The target is a DUF4422 domain-containing protein from Burkholderiales.

Target sequence: MSETASPSLKIYQTFHKDFYRNTGCEWIVPVGVNGYDAPGLQRDCEGENIAELNPYYNELTAYYWAWKNSEADIVGFYHYRRYLNFLIDETWKDRLIVATPAEARIVEYLTHAAQCERARRMLNVCDVVLPRTLPAPRSIEDHYLGHHHREPWDAFLTALESAYPEHRAHLDLFRLTGVGPICNIFVMRRPLFDEYCAELFPIIDPIFKQIGPRYDAHGNRFPGFLAERFLAFWVHIRRLRTLEVPLIQLT

Starting minibinder sequence: MKTIDRRFLVEDLLTEEQAERLKKIGAKGLAKELFKNYKHSGVVDAKVIEWPDGDKFLEVTQEFSKN

Predicted complex (target, then binder):
């Protein structure tokens, strides 16, 4: 039986524009990114930050901010319209697309204190909580190259081979798998998250420095696209104990 | 050949019908049905783990493959 306070948990939810949210929720911290500001937001440009890189790095500017500034014992990250469901409820078990963002009932459910309590309990028995992986029709590599530019992907593979030479065989197989987390959404205890950031940014930063913003606005977001795949690789080579839960997307 | 372990909360992952099916065909059989559409990764084992607070988890071991 614990005789100390429960570990603190904060989910940093990024907002680049107005979207419905529960302003009374204390464990989900709204973070304004890309210059977006509104009452009650934490901003990615405060403290030690890389906020100026948000047009390219996307959610990674919130990761960097939390890495340098968060004091929570457990950290997690949501997108402005994407939540994890930690409760068992038949209504919301699947990955769900809700027709409108204004359904206060579902956001109230997703932000209820019981969600936070269950997430803390899950982190007692796993290393990382991830969105449930959906079946993919193609390998991770084919999926990436079907949507994104090849040059950043090739640089990414080179960087992984250089940084993790003992995992070269795992990297070859990783490229072919249809299994892995998507959306840059997860929950970890902060010491593990700090390790993740310490490995993520040395992989991503040189790639962006080498290639730079030479594509259209969407294509220049390759740092964030690559990070989605780095997480899957990193979880595997670290042999982390995962727990997968539903991802709920509001429309 | 390398494998990964994935874990799911049974009550979150399974419908009541699937929970009954788990009893009939076992964890590995059910996992193969649940994840049959995962290209390039095959289920090679599965088991139910009960954790200290009474929660049950389906642990699924998947093998990476070129096919």
């Amino acid at each position: 039986m614990s005789e100390t306070a429960s570990p603190s948990l904060k989910i940093y939810q990024t907002f680049h524009k107005d979207f419905y949210r529960n302003t009374g929720c204390e464990w989900i911290v709204p973070v304004g990114v890309n210059g977006y500001d509104a009452p009650g937001l934490q901003r990615d440009c405060e403290g030690e930050n890389i906020a100026e890189l948000n047009p390219y790095y996307n959610e990674l500017t919130a990761y960097y901010w939390a890495w340098k500034n968060s004091e929570a014992d457990i950290v997690g990250f949501y997108h402005y319209r994407r939540y994890l469901n930690f409760l068992i409820d038949e209504t919301w078990k699947d990955r769900l697309i809700v027709a409108t963002p204004a359904e206060a009932r579902i956001v109230e459910y997703l932000t209820h204190a019981a969600q936070c309590e269950r997430a803390r309990r899950m982190l007692n028995v796993c290393d990382v909580v991830l969105p449930r992986t959906l079946p993919a029709p193609r390998s991770i590599e084919d999926h990436y190259l079907g949507h994104h530019h090849r040059e950043p992907w090739d640089a990414f593979l080179t960087a992984l081979e250089s940084a993790y030479p003992e995992h070269r065989a795992h990297l070859d197989l990783f490229r072919l798998t249809g299994v892995g987390p998507i959306c840059n959404i997860f929950v970890m205890r902060r010491p593990l998250f700090d390790e993740y950031c310490a490995e993520l940014f040395p992989i991503i930063d040189p790639i962006f420095k080498q290639i730079g913003p030479r594509y259209d606005a969407h294509g220049n977001r390759f740092p964030g696209f690559l990070a989605e795949r780095f997480l899957a690789f990193w979880v595997h080579i670290r042999r982390l104990r995962t727990l997968e839960v539903p991802l709920i997307q509001l429309t | 050949m390398k494998t990964i372990d994935r874990r799911f909360l049974v009550e979150d992952l399974l419908t009541e019908e699937q929970a009954e099916r788990l009893k009939k065909i076992g964890a590995k059989g059910l996992a193969k049905e649940l994840f049959k559409n995962y290209k390039h990764s095959g289920v090679v084992d599965a088991k139910v783990i009960e954790w200290p607070d009474g929660d049950k988890f389906l642990e699924v071991t998947q093998e990476f493959s070129k096919n």

All structures and binding outcomes here are computed predictions, not measurements.

Trial 1 is K2V, which is predicted to bind far better than the starting design. With lysine at this position in its first strand, the binder cannot be placed reliably on the target. With valine it settles into place, and V2 rests against the target's helical residues A169, H170 and L173. A short nonpolar side chain probably suits this largely hydrophobic patch better than a long charged one. The K2V variant becomes the working design.

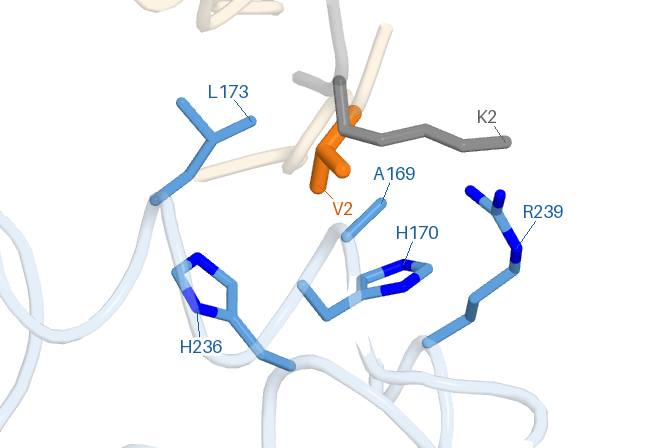
K2V with target A169, H170, L173, H236 and R239, showing the old side chain in gray, the new one in orange and the target's residues in blue. Dashes in these pictures mark polar contacts in a single prediction; the text counts only contacts that most of the models share.

In trial 2, E16P is predicted to be roughly neutral for binding the target. Position 16 lies in the binder's first helix, where neither glutamate nor proline keeps a lasting contact with the target. Nearby, binder D12 takes over from E11 against target I88, an exchange that seems to matter little. The working design keeps E16.

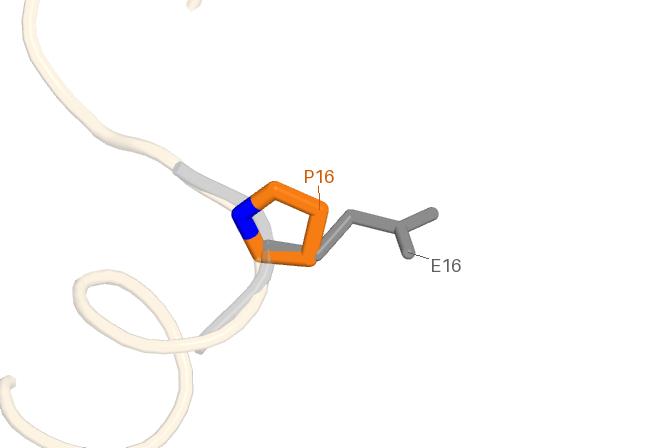
E16P, with no target residue near enough to be drawn.

Predicted affinity following F8M, in trial 3, turns out much lower. F8, in the binder's first strand, lies against target R132 and E244, and with methionine there the binder has no dependable placement. A flat, rigid ring may fit along those long side chains in a way that flexible methionine cannot, even though both are hydrophobic. F8 stays.

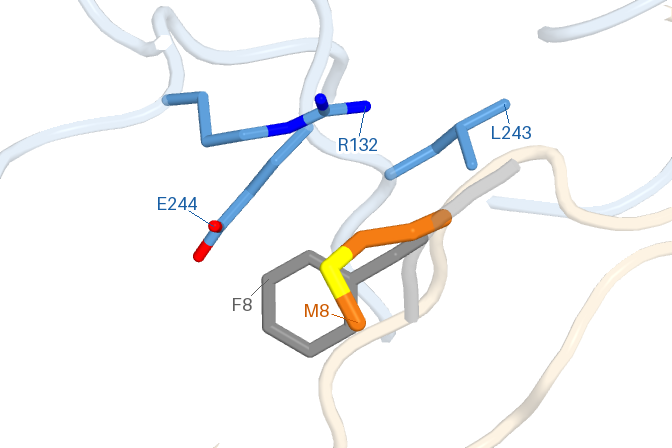
F8M beside target R132, L243 and E244.

Trial 4 is D12V, which is modelled as binding far worse than the working design. Binder D12 sits in a loop, hydrogen bonding to target R132 through its backbone and touching target P246. The valine variant finds no reliable position on the target. Since the hydrogen bond uses the main chain, one possible reading is that branched valine disfavors the loop shape that presents it. The swap is dropped.

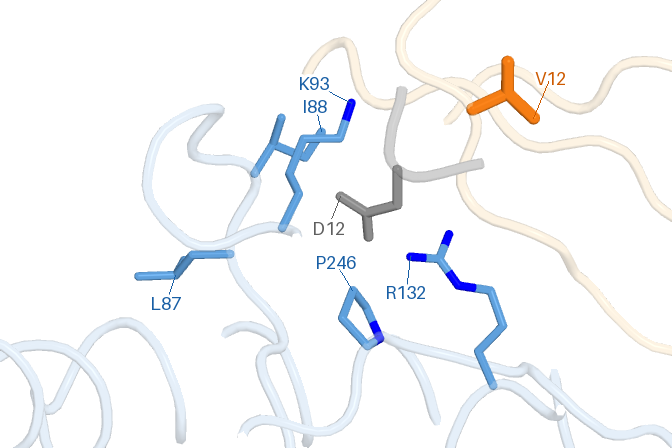
D12V, with the variant laid onto the earlier design's pose beside target L87, I88, K93, R132 and P246.

Applied in trial 5, S41L is predicted to be strongly beneficial for binding. Serine, in the binder's second strand, has no consistent target partner, whereas leucine reaches T177 and V179 in a target loop. The larger nonpolar side chain plausibly covers a surface that serine leaves open. Binder F64 also trades target V179 for D172 and L176, and binder R7 no longer sits close to the like charge of target R241. S41L joins K2V in the working design.

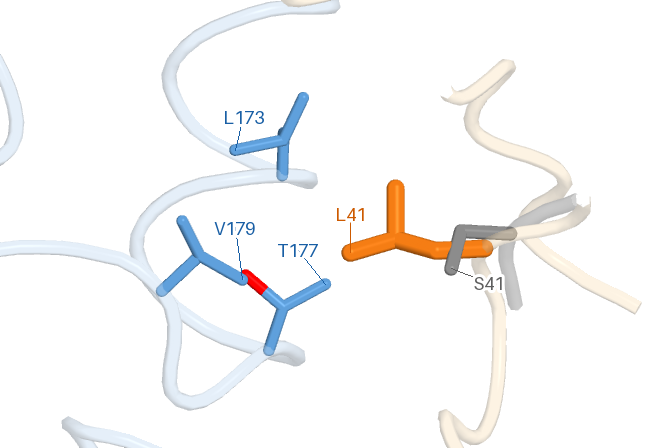
S41L beside target L173, T177 and V179.

In trial 6, computed affinity after F35Y is much lower. Neither ring holds a steady contact with the target from this position in the binder's second helix. Elsewhere, binder R6 loses target V179, while binder L9 meets target I88 and binder E11 forms a salt bridge with target R118. These mixed changes do not explain so large a drop. The working design keeps F35.

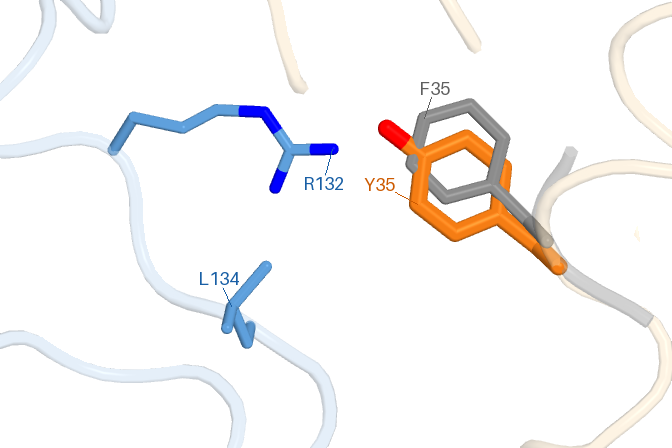
F35Y with target R132 and L134.

Versus the working design, F64L in trial 7 is expected to bind far worse. F64, in the binder's third strand, spreads across target D172, L173, L176 and T177, and leucine retains only L173 and T177. The salt bridge from binder K66 to target D172 also goes, as does the hydrogen bond from binder Y38 to the backbone of target T133. Leucine appears too small to span this helical face, and it is not kept.

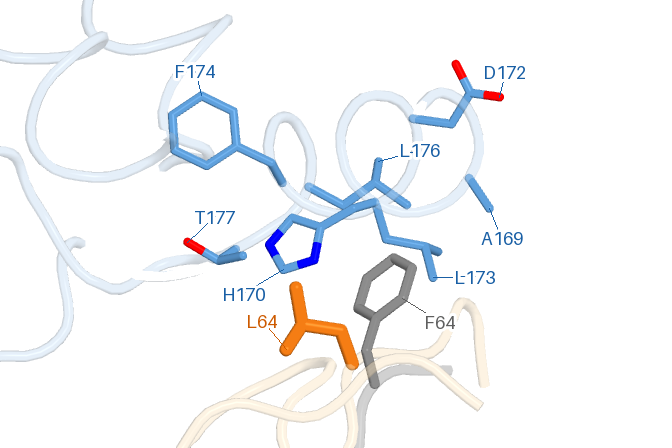
F64L among target residues including D172, L173, L176 and T177.

Trial 8 applies I4Q, which is predicted to be highly detrimental to binding. I4, in the binder's first strand, nestles among target L173, V179 and H236. Glutamine stays against H236 and hydrogen bonds to it but gives up both aliphatic partners, and binder R6 and L41 lose target V179 too. The new polar bond apparently cannot make up for the lost hydrophobic packing. I4 remains.

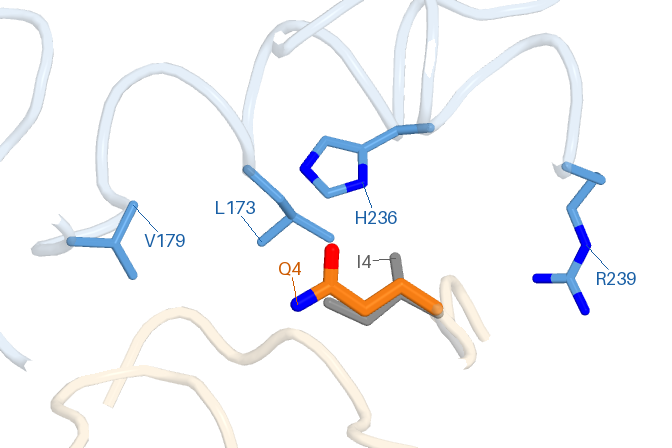
I4Q beside target L173, V179, H236 and R239.

Modelled affinity following L13W, in trial 9, turns out far lower. Binder L13, a loop residue, only grazes target R132, while tryptophan leans on it more fully. Meanwhile, binder L9 replaces E11 against target I88, and binder K66 loses target L176. The bulky ring may disturb the surrounding fit, though the contacts give no clear cause. The swap is set aside.

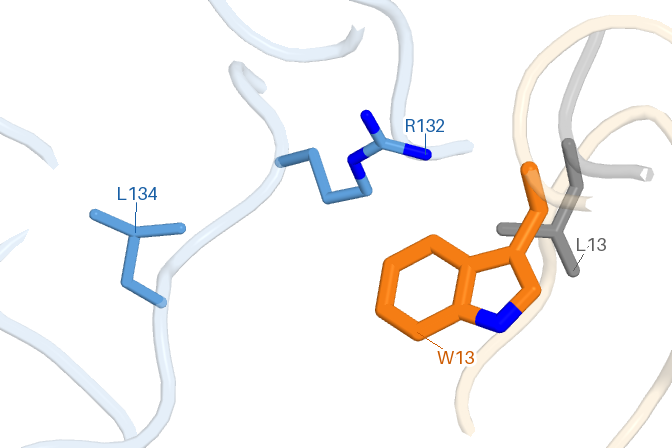
L13W with target R132 and L134.

Trial 10 is F64I, predicted to bind much worse than the working design. Like leucine, isoleucine holds target L173 and T177 but lets go of D172 and L176. Binder V2 also loses target A169, and binder I4 and R6 lose target V179. New contacts elsewhere, including a salt bridge from binder E11 to target R118, do not compensate. Again the breadth of the phenyl ring seems to matter, and F64 stays.

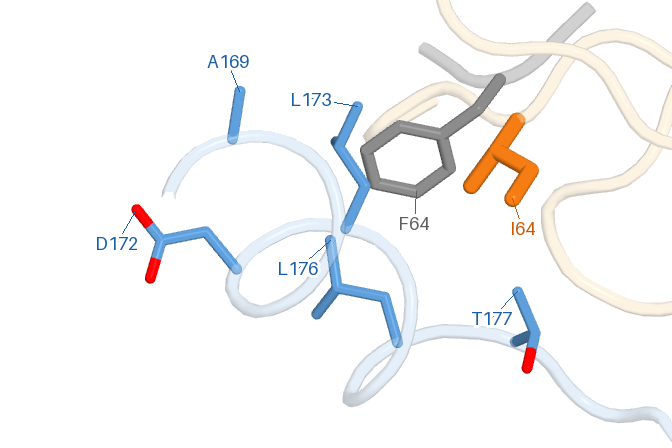
F64I beside target A169, D172, L173, L176 and T177.

In trial 11, F8Q is predicted to be severely detrimental to binding. The ring that lies against target R132 and E244 is gone, and the binder's position becomes uncertain, as it does with methionine. Glutamine could in principle hydrogen bond to either charged residue, so the two results suggest that this site favors an aromatic face over a flexible chain, polar or not. The working design is unchanged.

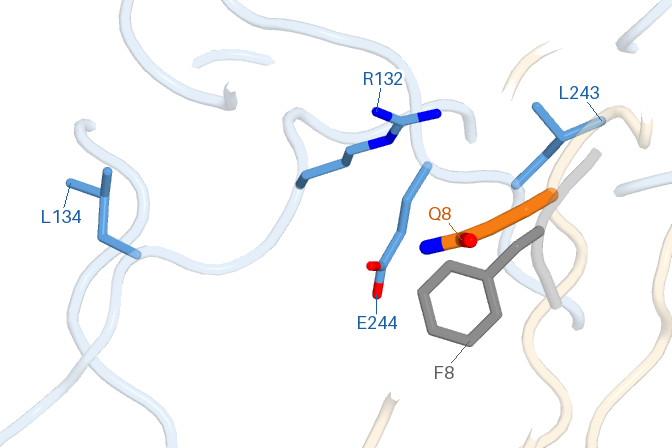
F8Q with target R132, L134, L243 and E244.

Expected affinity after K66Y, in trial 12, is about the same. K66, near the binder's C-terminus, forms a salt bridge with target D172 and touches target L176. Tyrosine instead lies against D172 and hydrogen bonds to it, while binder L41 picks up target L173. One way of engaging the aspartate seems to substitute for the other. With no clear gain, K66 is retained.

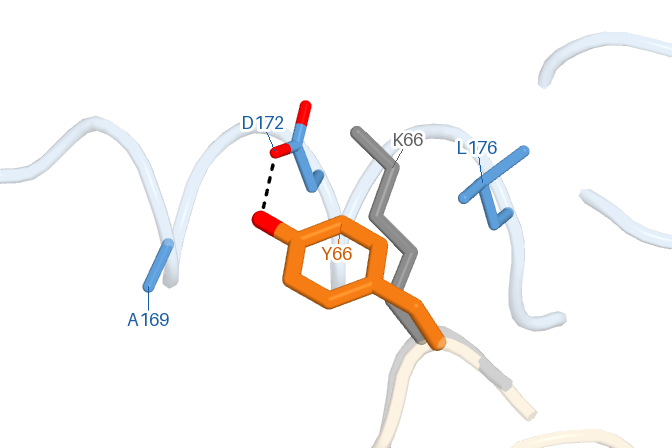
K66Y beside target A169, D172 and L176.

Against the working design, F64Y in trial 13 is computed to bind far worse. Tyrosine keeps target L173 and T177 and adds a hydrogen bond to target H236, but it loses target D172 and L176, and binder K66 loses its salt bridge. New hydrogen bonds from binder T3, D5 and R7 do not offset this. Accommodating the hydroxyl may shift the ring. Leucine, isoleucine and tyrosine all lose the same target partners, which suggests that phenylalanine's particular fit is what counts. F64 is kept.

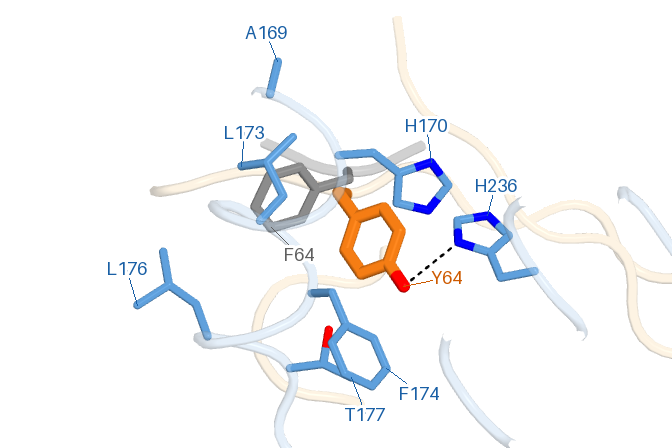
F64Y among target residues including L173, L176, T177 and H236.

Applied in trial 14, F57I is predicted to be beneficial for binding. F57, in the binder's third strand, has no persistent target contact, and isoleucine only brushes L243 on a target strand. However, binder W51 in the second strand now rests on L243 as well. The benefit may therefore be indirect, with the smaller side chain letting the tryptophan settle against the target. F57I is carried forward with K2V and S41L.

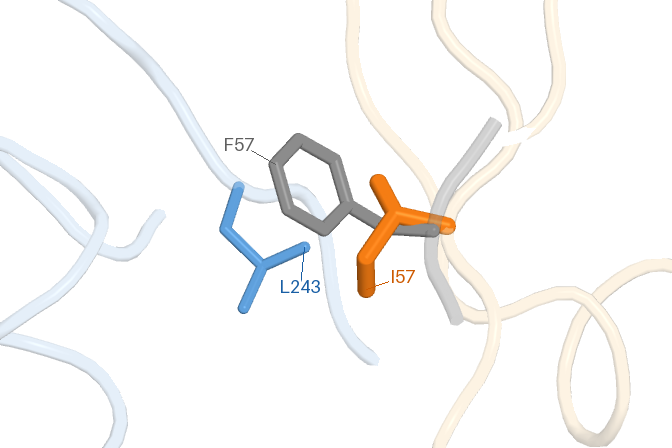
F57I beside target L243.

In trial 15, predicted affinity following K66H is essentially unchanged. Histidine stays against target D172, replaces lysine's salt bridge with a hydrogen bond and no longer reaches target L176. Together with the tyrosine result, this suggests that a positive charge is dispensable here when the side chain can still hydrogen bond to the aspartate. The working design keeps its lysine.

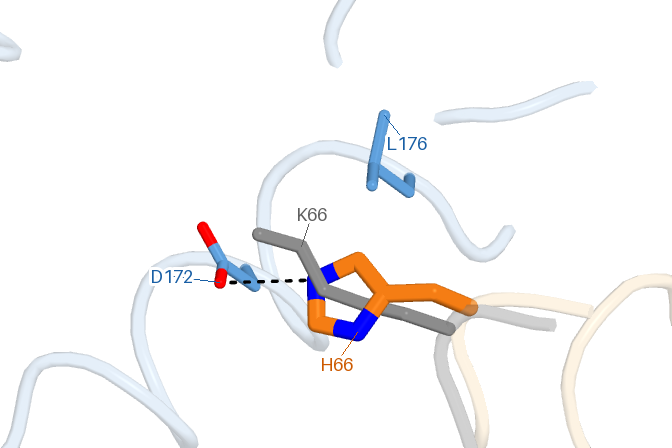
K66H with target D172 and L176.

Trial 16 is R7K, which is predicted to bind worse than the working design. R7, in the binder's first strand, runs along target R241, T242 and L243 and shares a main-chain hydrogen bond with target E244. Lysine preserves that bond but otherwise touches only L243, and binder R6 loses its hydrogen bond to the backbone of target T133. The charge is the same, so arginine's length and broad guanidinium group probably make the difference. R7 stays.

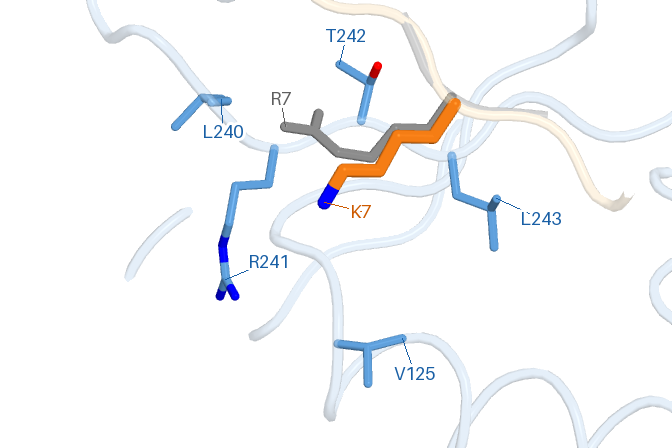
R7K beside target V125, L240, R241, T242 and L243.

In trial 17, L41K is expected to be very detrimental to binding. Leucine covers target T177 and V179, whereas lysine finds no stable partner. Binder I4 and Y38 also come away from target V179, and binder H40 from target L176. Both small, polar serine and long, charged lysine fare much worse than leucine, which points to a need for nonpolar bulk here. The swap is not adopted.

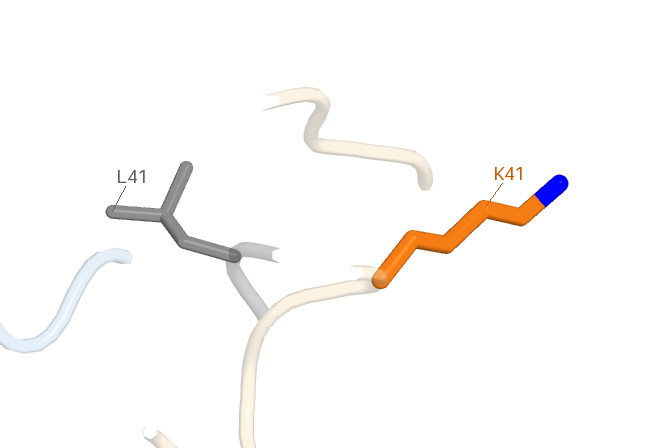
L41K, with the old binder laid onto the new pose and no target residue near enough to be drawn.

Computed affinity following I4Y, in trial 18, turns out lower. Tyrosine keeps isoleucine's contacts with target V179 and H236 but loses target L173, which binder V2 touches instead. Binder R6, F8 and F35 also lose their respective contacts with target V179, R132 and L134. As with glutamine, a longer side chain with a polar end seems to fit this site less well than compact isoleucine. I4 is retained.

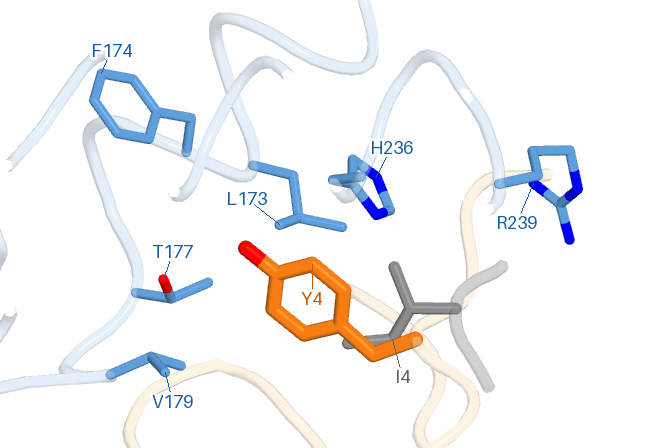
I4Y among target residues including L173, V179 and H236.

The best design of the series combines K2V, S41L and F57I. It is predicted to bind far better than the start, and its interface is modelled with confidence.

Final sequence: MVTIDRRFLVEDLLTEEQAERLKKIGAKGLAKELFKNYKHLGVVDAKVIEWPDGDKILEVTQEFSKN

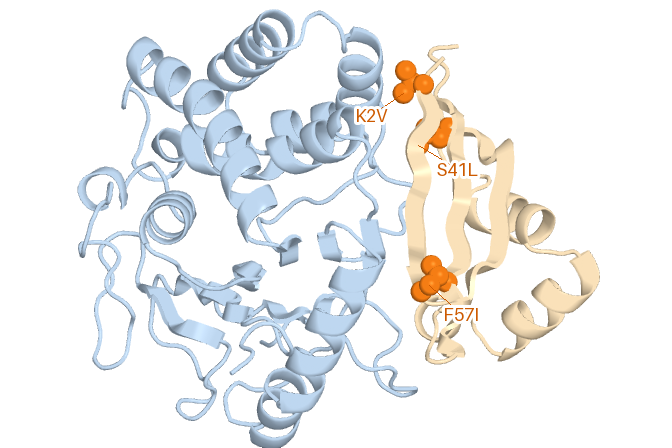
The whole final complex, with the target in pale blue, the binder in pale orange and the side chains that differ from the start as orange spheres.

For this target, the predictions favor a binder that covers the surface around target A169, L173, L176, T177 and V179 with well-fitted nonpolar side chains. On the binder, that means valine at position 2, isoleucine at 4, leucine at 41 and phenylalanine at 64. Around target R132 and R241 to P246, they favor arginine at binder position 7, phenylalanine at 8 and aspartate at 12. Isoleucine is preferred to phenylalanine at binder position 57, perhaps because it helps binder W51 reach target L243.

Salt bridges from binder D5, R6, D53 and D55 to target R239, E244, R121 and R118, respectively, add to the modelled interface, though no trial tests them directly. The binder tolerates proline at 16, and tyrosine or histidine at 66. The predictions argue against polar or charged side chains at binder positions 2, 4 and 41, flexible replacements for F8, smaller or hydroxylated replacements for F64, and the swaps R7K, D12V, L13W and F35Y. At positions 4 and 64, they favor keeping the hydrophobic fit over gaining a hydrogen bond to target H236.